# A helical minibinder against a Streptomyces oxidase family protein

The surface this binder covers is a stretch of β-strands and neighboring loops, where small and hydrophobic side chains lie among polar and charged ones. It belongs to a pyridoxamine 5'-phosphate oxidase family protein from Streptomyces. The binder, 69 residues long, meets it with two helices.

Target sequence: MFPTPDQDTPRQELTRALRLLPRVPHGRAAATRRALPMVLPASHLVTGETLLLRVTHPDADLPPWDGTVLAYEADDEGGRPGSPAPWQAQVIGVATVTHPDRRVREAFPPPPRYARHPEATYLRLTPRYASVYEPGPPAPARPWLPRPRAGGDEPPG

Starting binder sequence: HKSPDEIMLEQFLRNASFLFRIFGNVIERLKELGNDPKFVRELEQLRDKIMEEVEKRYRELEREAREAQ

Folding the sequences together gives this model.
Amino acid sequence: MFPTPDQDTPRQELTRALRLLPRVPHGRAAATRRALPMVLPASHLVTGETLLLRVTHPDADLPPWDGTVLAYEADDEGGRPGSPAPWQAQVIGVATVTHPDRRVREAFPPPPRYARHPEATYLRLTPRYASVYEPGPPAPARPWLPRPRAGGDEPPG
Amino acid sequence: HKSPDEIMLEQFLRNASFLFRIFGNVIERLKELGNDPKFVRELEQLRDKIMEEVEKRYRELEREAREAQ
Repeated sequence: MFPTPDQDTPRQELTRALRLLPRVPHGRAAATRRALPMVLPASHLVTGETLLLRVTHPDADLPPWDGTVLAYEADDEGGRPGSPAPWQAQVIGVATVTHPDRRVREAFPPPPRYARHPEATYLRLTPRYASVYEPGPPAPARPWLPRPRAGGDEPPG
Repeated sequence: HKSPDEIMLEQFLRNASFLFRIFGNVIERLKELGNDPKFVRELEQLRDKIMEEVEKRYRELEREAREAQ
């Protein structure tokens, strides 16, 4: 246990996440619309202390995530010369729709084949929290499905 | 071999699990630090709404299973 006194532990984690993220081209952007959780493939560019995200989606009516809380997660399995150790980074903050110019749009890596969709939305993610998880004793003990509020029943298998 | 409804439900549950894990971790950590209480409340509200939707989906599954016999 290393309690950090009222310090910027989230800020230190943000700096670390922003240094790691350029090592991979893609991640997942997640937010809700009217309580519907959506996770979409995205690519990113680090700009100062923010992220630009290019989120691809199959539907022109995709809910705008302007002004919404968004979680962005990317990871690397490691074992490559430029990325020898695995890691996972999460950046959570408020997303705003943006319209980057052509030079910036062309700087994004192409989407992976499974995520090639006709529509893309560009977002600026202003981080409010970040974390970096590195392998070791990793497995979160928590179940992935939350238990019902009333408690007592087992979650499904 | 899975039906389209089963695929969509599994995707919903994966998405909910993704967000619930991240929001839970962030809420816990920010509360420990005493940081950004308005953001914490916003995340808690989002987490609670996701939980309500998960509970609704499980109730619908149980009802459909009983009706299908």

All structures and binding effects here come from computation, not from measurement. Each variant makes one mutation in the running best, initially the starting design, and is compared with it. Residues belong to the binder unless identified as the target's.

## The end of helix 2 and the face of helix 1

Problem: Y58, late in helix 2, has no stable contact with the target. What does Y58M do?

Solution: The mutation is expected to help, and it is carried forward. M58 makes no lasting contact either, so the contacts do not explain the gain.

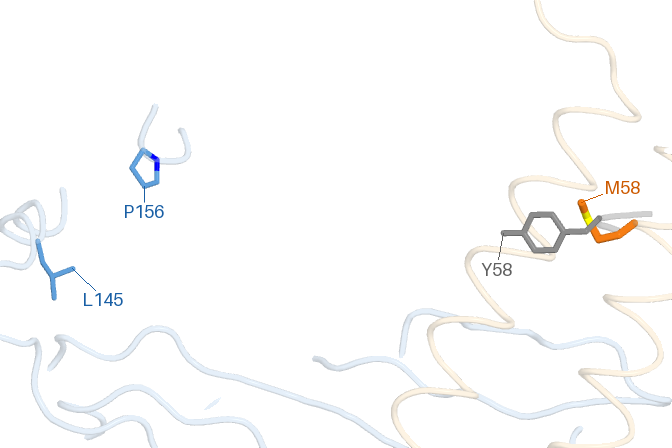
Y58M, with the old side chain in gray, the new one in orange, and target residues L145 and P156 in blue. In every panel, a dashed line is a polar contact in that particular model; only those that persist from model to model count as bonds in the text.

Problem: N15 in helix 1 hydrogen-bonds to the backbone of target P37 and lies against target P37, M38 and V39. How does N15A fare?

Solution: Predicted affinity is much lower. Alanine touches the same residues but cannot make the hydrogen bond, and F18 loses contact with target R28. The asparagine amide probably anchors this part of the helix.

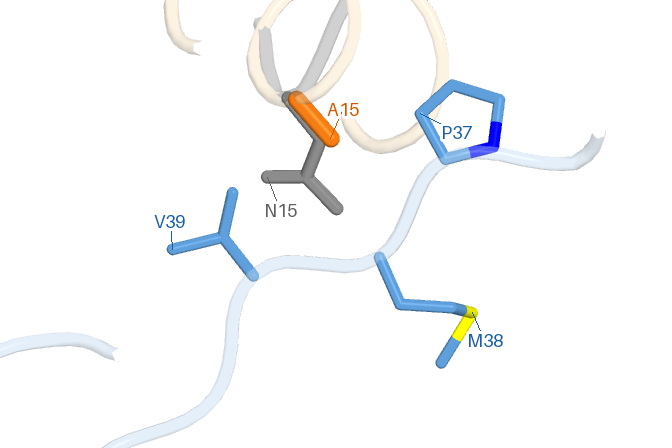
N15A beside target P37, M38 and V39, with the old binder laid onto the new pose.

Problem: L33, at the end of helix 1, rests on target P10. What follows from L33F?

Solution: This variant ranks lower. The ring reaches target D8 and T9 as well as P10, but a bulky aromatic group may suit this largely polar loop poorly.

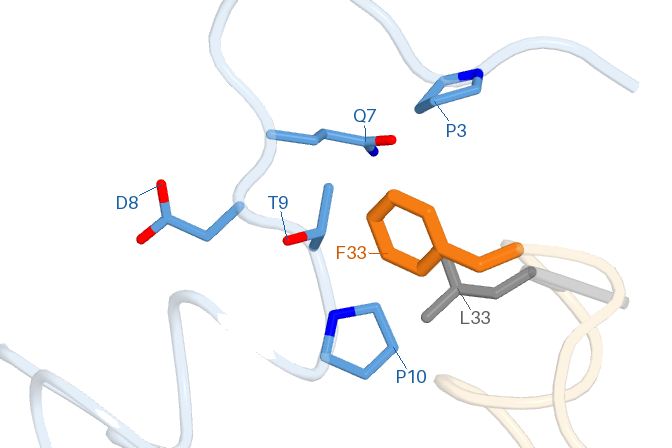
L33F with target P3, Q7, D8, T9 and P10.

Problem: V26 in helix 1 sits against target I92 and Y129. What is the effect of V26N?

Solution: It is predicted to be very damaging. Asparagine keeps those neighbors and adds hydrogen bonds to target Q90 and S131. These probably fail to repay the cost of stripping water from an amide and placing it on a hydrophobic surface.

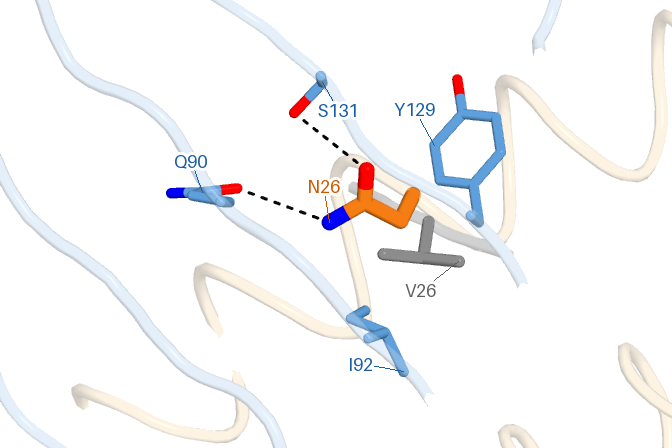
V26N among target Q90, I92, Y129 and S131.

Problem: R21 in helix 1 forms a salt bridge with target E73 in the starting design but has no steady partner in the running best. Does R21K matter?

Solution: Predicted affinity is about the same, and R21 stays. Lysine also finds no steady partner and preserves the positive charge, which may be why little changes.

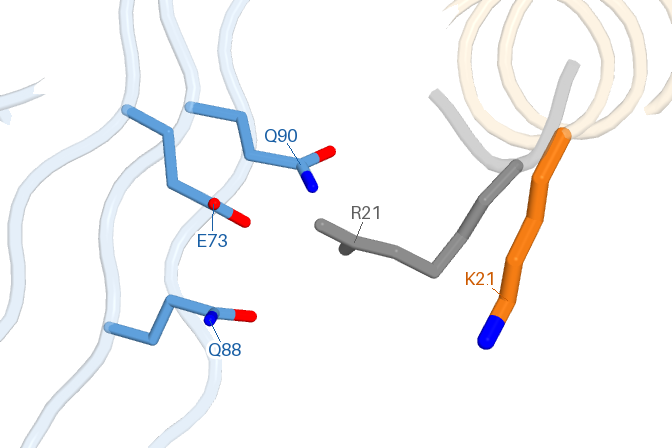
R21K near target E73, Q88 and Q90.

Problem: I22 in helix 1 lies on the target's strands at A71 and I92. How does I22Y compare?

Solution: It ranks far lower, and the binder cannot be placed reliably on the target. The likely cause is that a large ring with a polar tip does not fit the space isoleucine occupies.

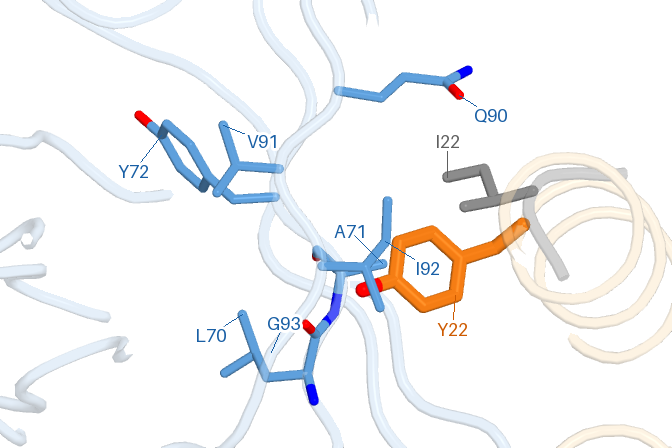
I22Y laid onto the earlier design's pose, near target A71, Q90 and I92.

Problem: L30 in helix 1 touches target Y129. What happens with L30V?

Solution: Predicted affinity is much higher, and this variant becomes the running best. V30 only grazes target A130, and the binder shifts. A16 now meets target P37 and F23 meets target I92, while R21 comes near the like-charged target R28. L19 leaves target P37, R29 leaves target Y129, and D36 loses its salt bridge with target R128. The shorter side chain may let the whole helix settle into a better position.

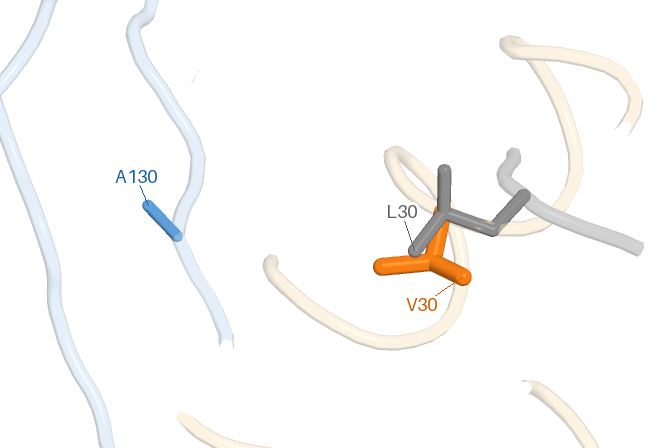
L30V beside target A130, with the old binder laid onto the new pose.

## The middle of helix 1

Problem: S17 just brushes target W144. How does S17E rank?

Solution: It ranks about level and is not kept. Glutamate also only skims target W144, suggesting a peripheral position with room for a charge. Elsewhere, I22 gains contact with target E73, and N25 trades its hydrogen bond to target Q90 for a backbone hydrogen bond and contact with target Y133.

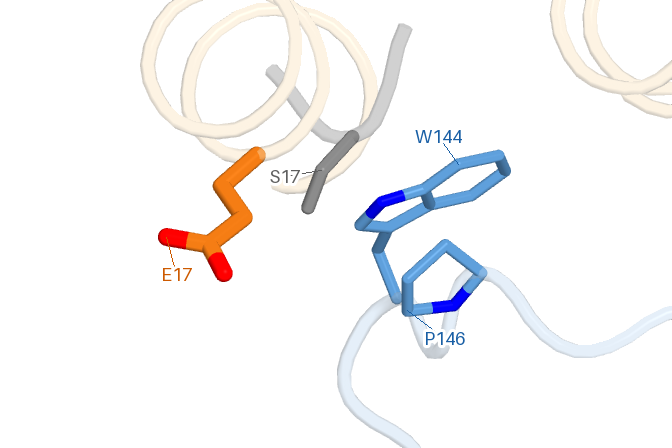
S17E near target W144 and P146.

Problem: F18 lies across target R28, A30, V39 and E73. What does the hydroxyl added by F18Y do?

Solution: It is predicted to be tolerated, with no clear gain, so F18 remains. Tyrosine keeps most of the packing and hydrogen-bonds to target R28 and E73, while R21 no longer sits close to target R28. The new bonds may merely replace bonds to water.

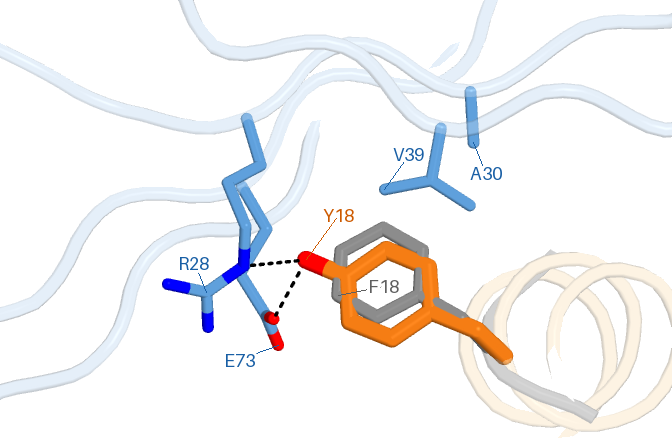
F18Y with target R28, A30, V39 and E73.

Problem: G24 makes no consistent contact with the target. What is expected of G24Q?

Solution: The mutation is expected to hurt greatly. Glutamine has no steady target partner either, yet the binder moves: N15 loses target M38 and A16 loses target P37, while L19, V30 and I50 gain contacts. Direct contacts offer no explanation, though a side chain here might disturb how the binder's helices fit together.

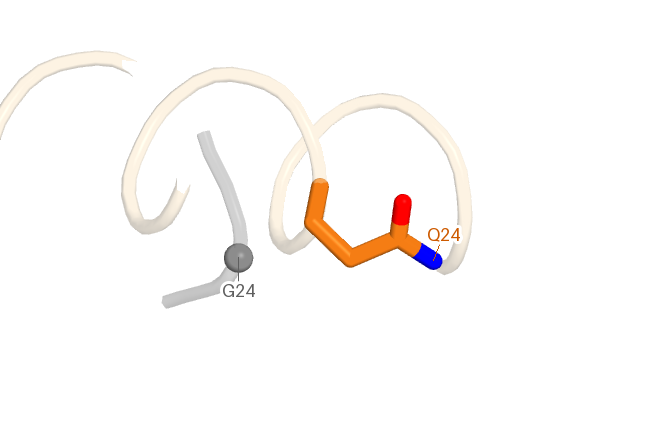
G24Q, with no target residue close enough to be drawn.

Problem: L19 rests on target A30. What comes of L19F?

Solution: The variant ranks far lower. Phenylalanine spreads over target A30, A31, T32, P37 and V39, and the binder shifts. I22 and F23 gain contacts, but F12 and N15 lose target P37, including the N15 hydrogen bond. The larger ring appears to pry that anchor loose.

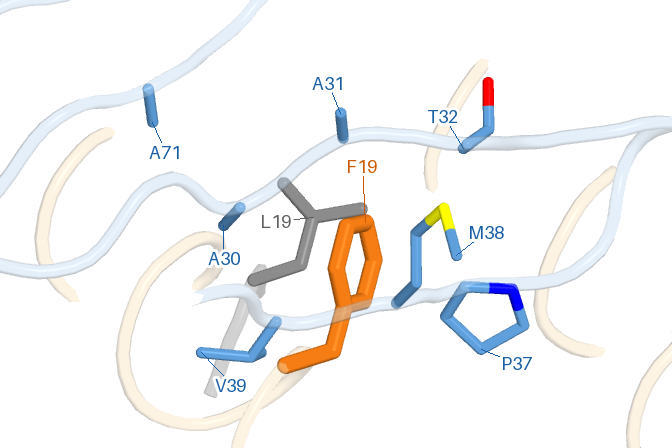
L19F among target A30, A31, T32, P37 and V39.

## Helix 2 and contacts along helix 1

Problem: In the running best, L33 now lies against target D8, T9 and E13. How does L33I fare?

Solution: Predicted affinity hardly changes, and L33 stays. Isoleucine touches the same residues, while N25 gains target Y133 and V26 gains target Q90. Unlike phenylalanine, tried in the earlier binding position, it matches leucine in size, which may explain the tolerance.

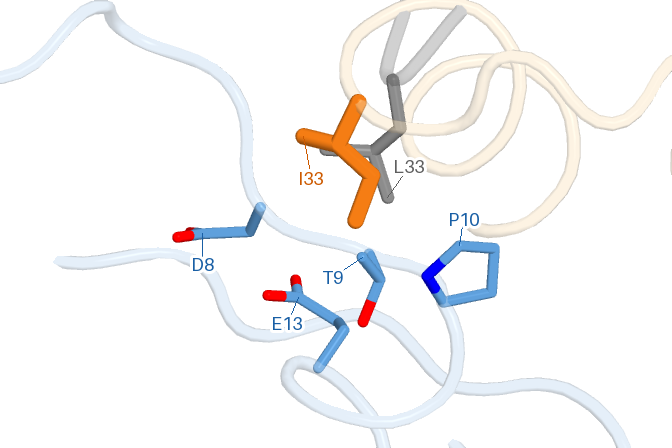
L33I with target D8, T9, P10 and E13.

Problem: V54 in helix 2 presses against target P37. What does V54A do?

Solution: It is predicted to be severely damaging, and no dependable bound arrangement emerges. Removing valine's methyl groups probably leaves a gap beside target P37 or loosens the binder's own packing.

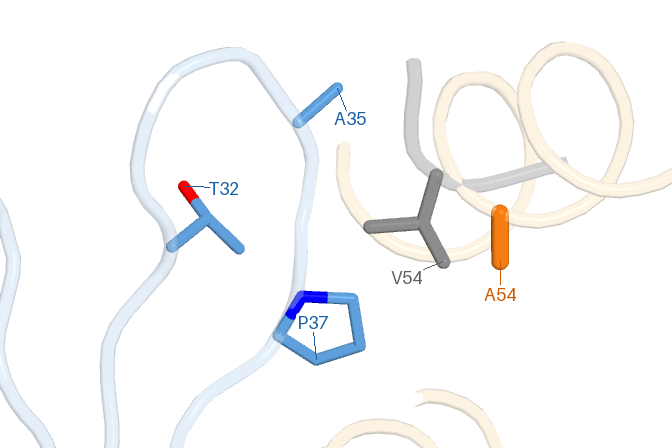
V54A laid onto the earlier design's pose, with target T32, A35 and P37.

Problem: N15 in helix 1 still touches target P37, M38 and V39 and bonds to that proline's backbone. How does N15D compare?

Solution: Predicted affinity is far lower, and the binder's placement becomes uncertain. Aspartate resembles asparagine in shape but, like alanine, has no side-chain donor for a backbone carbonyl. Together, these variants suggest that the hydrogen bond is what matters here.

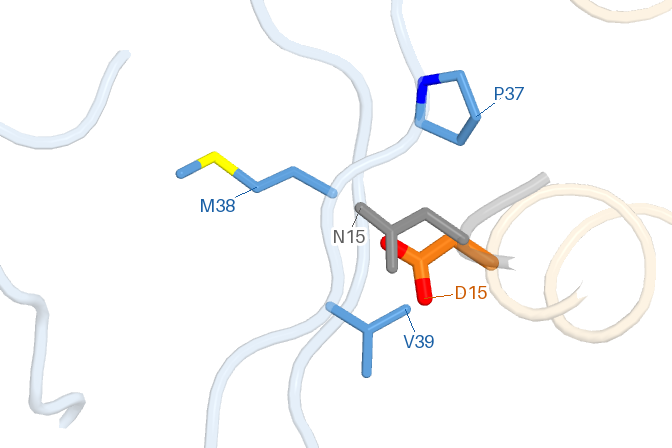
N15D beside target P37, M38 and V39.

Problem: E53 in helix 2 makes only glancing contact with target A35. What is the effect of E53H?

Solution: This variant ranks much lower and has no well-defined position on the target. So faint a contact does not account for the loss. Glutamate's charge or its preference for helices may contribute.

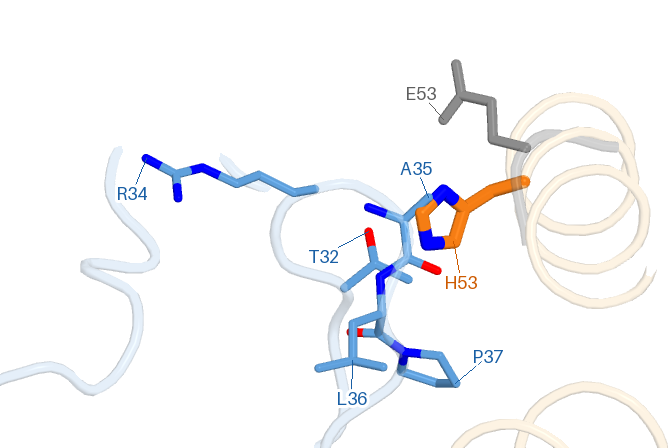
E53H laid onto the earlier design's pose, near target R34, A35 and L36.

Problem: F39 in helix 2 sits against target P10 and Y129. What happens with F39Y?

Solution: The mutation is predicted to be tolerated without benefit and is not carried forward. Tyrosine keeps those contacts and adds a hydrogen bond to the backbone of target R128. N25 exchanges its bond to target Q90 for one with target Y133, and V54 reaches target W144. The shared ring probably does most of the work.

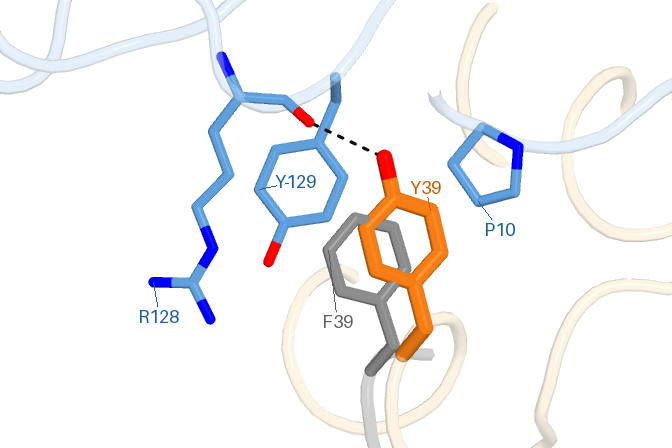
F39Y with target P10, R128 and Y129.

Problem: N25 in helix 1 touches and hydrogen-bonds to target Q90. How does N25R rank?

Solution: It ranks about the same, so N25 remains. R25 still touches target Q90, bonds to target Q88, and meets target Y133 through packing and a backbone hydrogen bond. Contact with target E73 passes from F18 to I22. This polar patch seems to accept either set of partners.

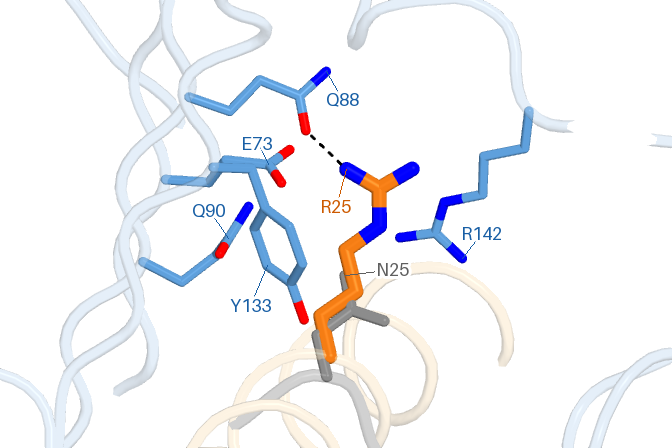
N25R near target E73, Q88, Q90 and Y133.

Problem: V54 in helix 2 contacts target P37. What follows from V54L?

Solution: The mutation is expected to hurt badly. Leucine holds no steady target contact, and the binder shifts. A16, N25 and V26 lose packing against target P37, Q90 and A130 respectively, although L19, V30 and D36 gain contacts. Since alanine also ranks far lower, the site seems to need valine's size and shape.

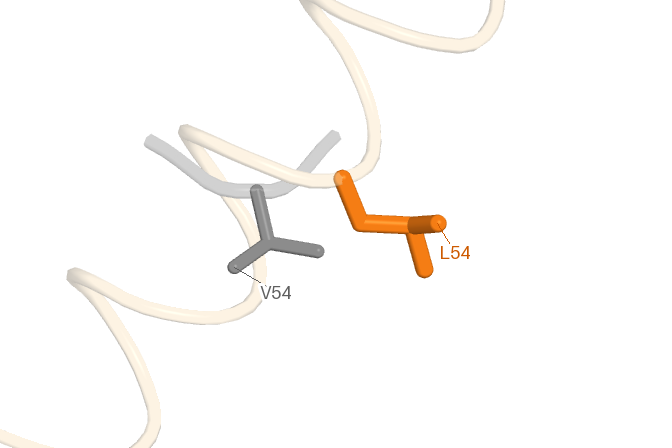
V54L, with the old binder laid onto the new pose and no target residue close enough to be drawn.

## The interface as a whole

The best design overall carries Y58M and L30V, and its predicted affinity is far higher than that of the starting design. Its interface is modelled with confidence.

Final binder sequence: HKSPDEIMLEQFLRNASFLFRIFGNVIERVKELGNDPKFVRELEQLRDKIMEEVEKRMRELEREAREAQ

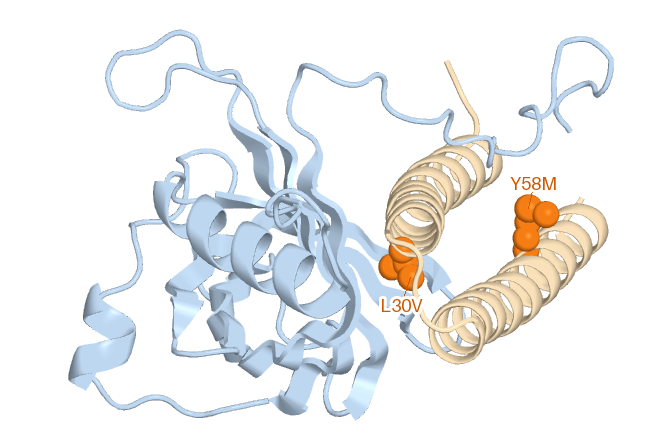
The final complex, with the target in pale blue, the binder in pale orange, and the side chains changed by Y58M and L30V as orange spheres.

The predictions favor a helix 1 that lays closely fitted hydrophobic side chains on the target's strands: an aromatic ring at position 18 over target A30 and V39, leucine at 19 on target A30, isoleucine at 22 on target A71 and I92, and valine at 26 on target I92 and Y129. They prefer valine to leucine at 30, and they favor asparagine at 15, which can donate a hydrogen bond to the backbone of target P37. On helix 2, they favor an aromatic ring at 39 against target P10 and Y129, and valine at 54 against target P37.

Positions 17, 21 and 25 tolerate the polar replacements tried, and 33 accepts leucine or isoleucine. The predictions argue against aromatic bulk at 19, 22 or 33, a polar amide at 26, and a smaller or larger side chain at 54. Extra contacts or hydrogen bonds do not by themselves raise predicted affinity. Positions with little or no target contact also deserve care: the predictions prefer glycine to glutamine at 24, glutamate to histidine at 53, and methionine to tyrosine at 58.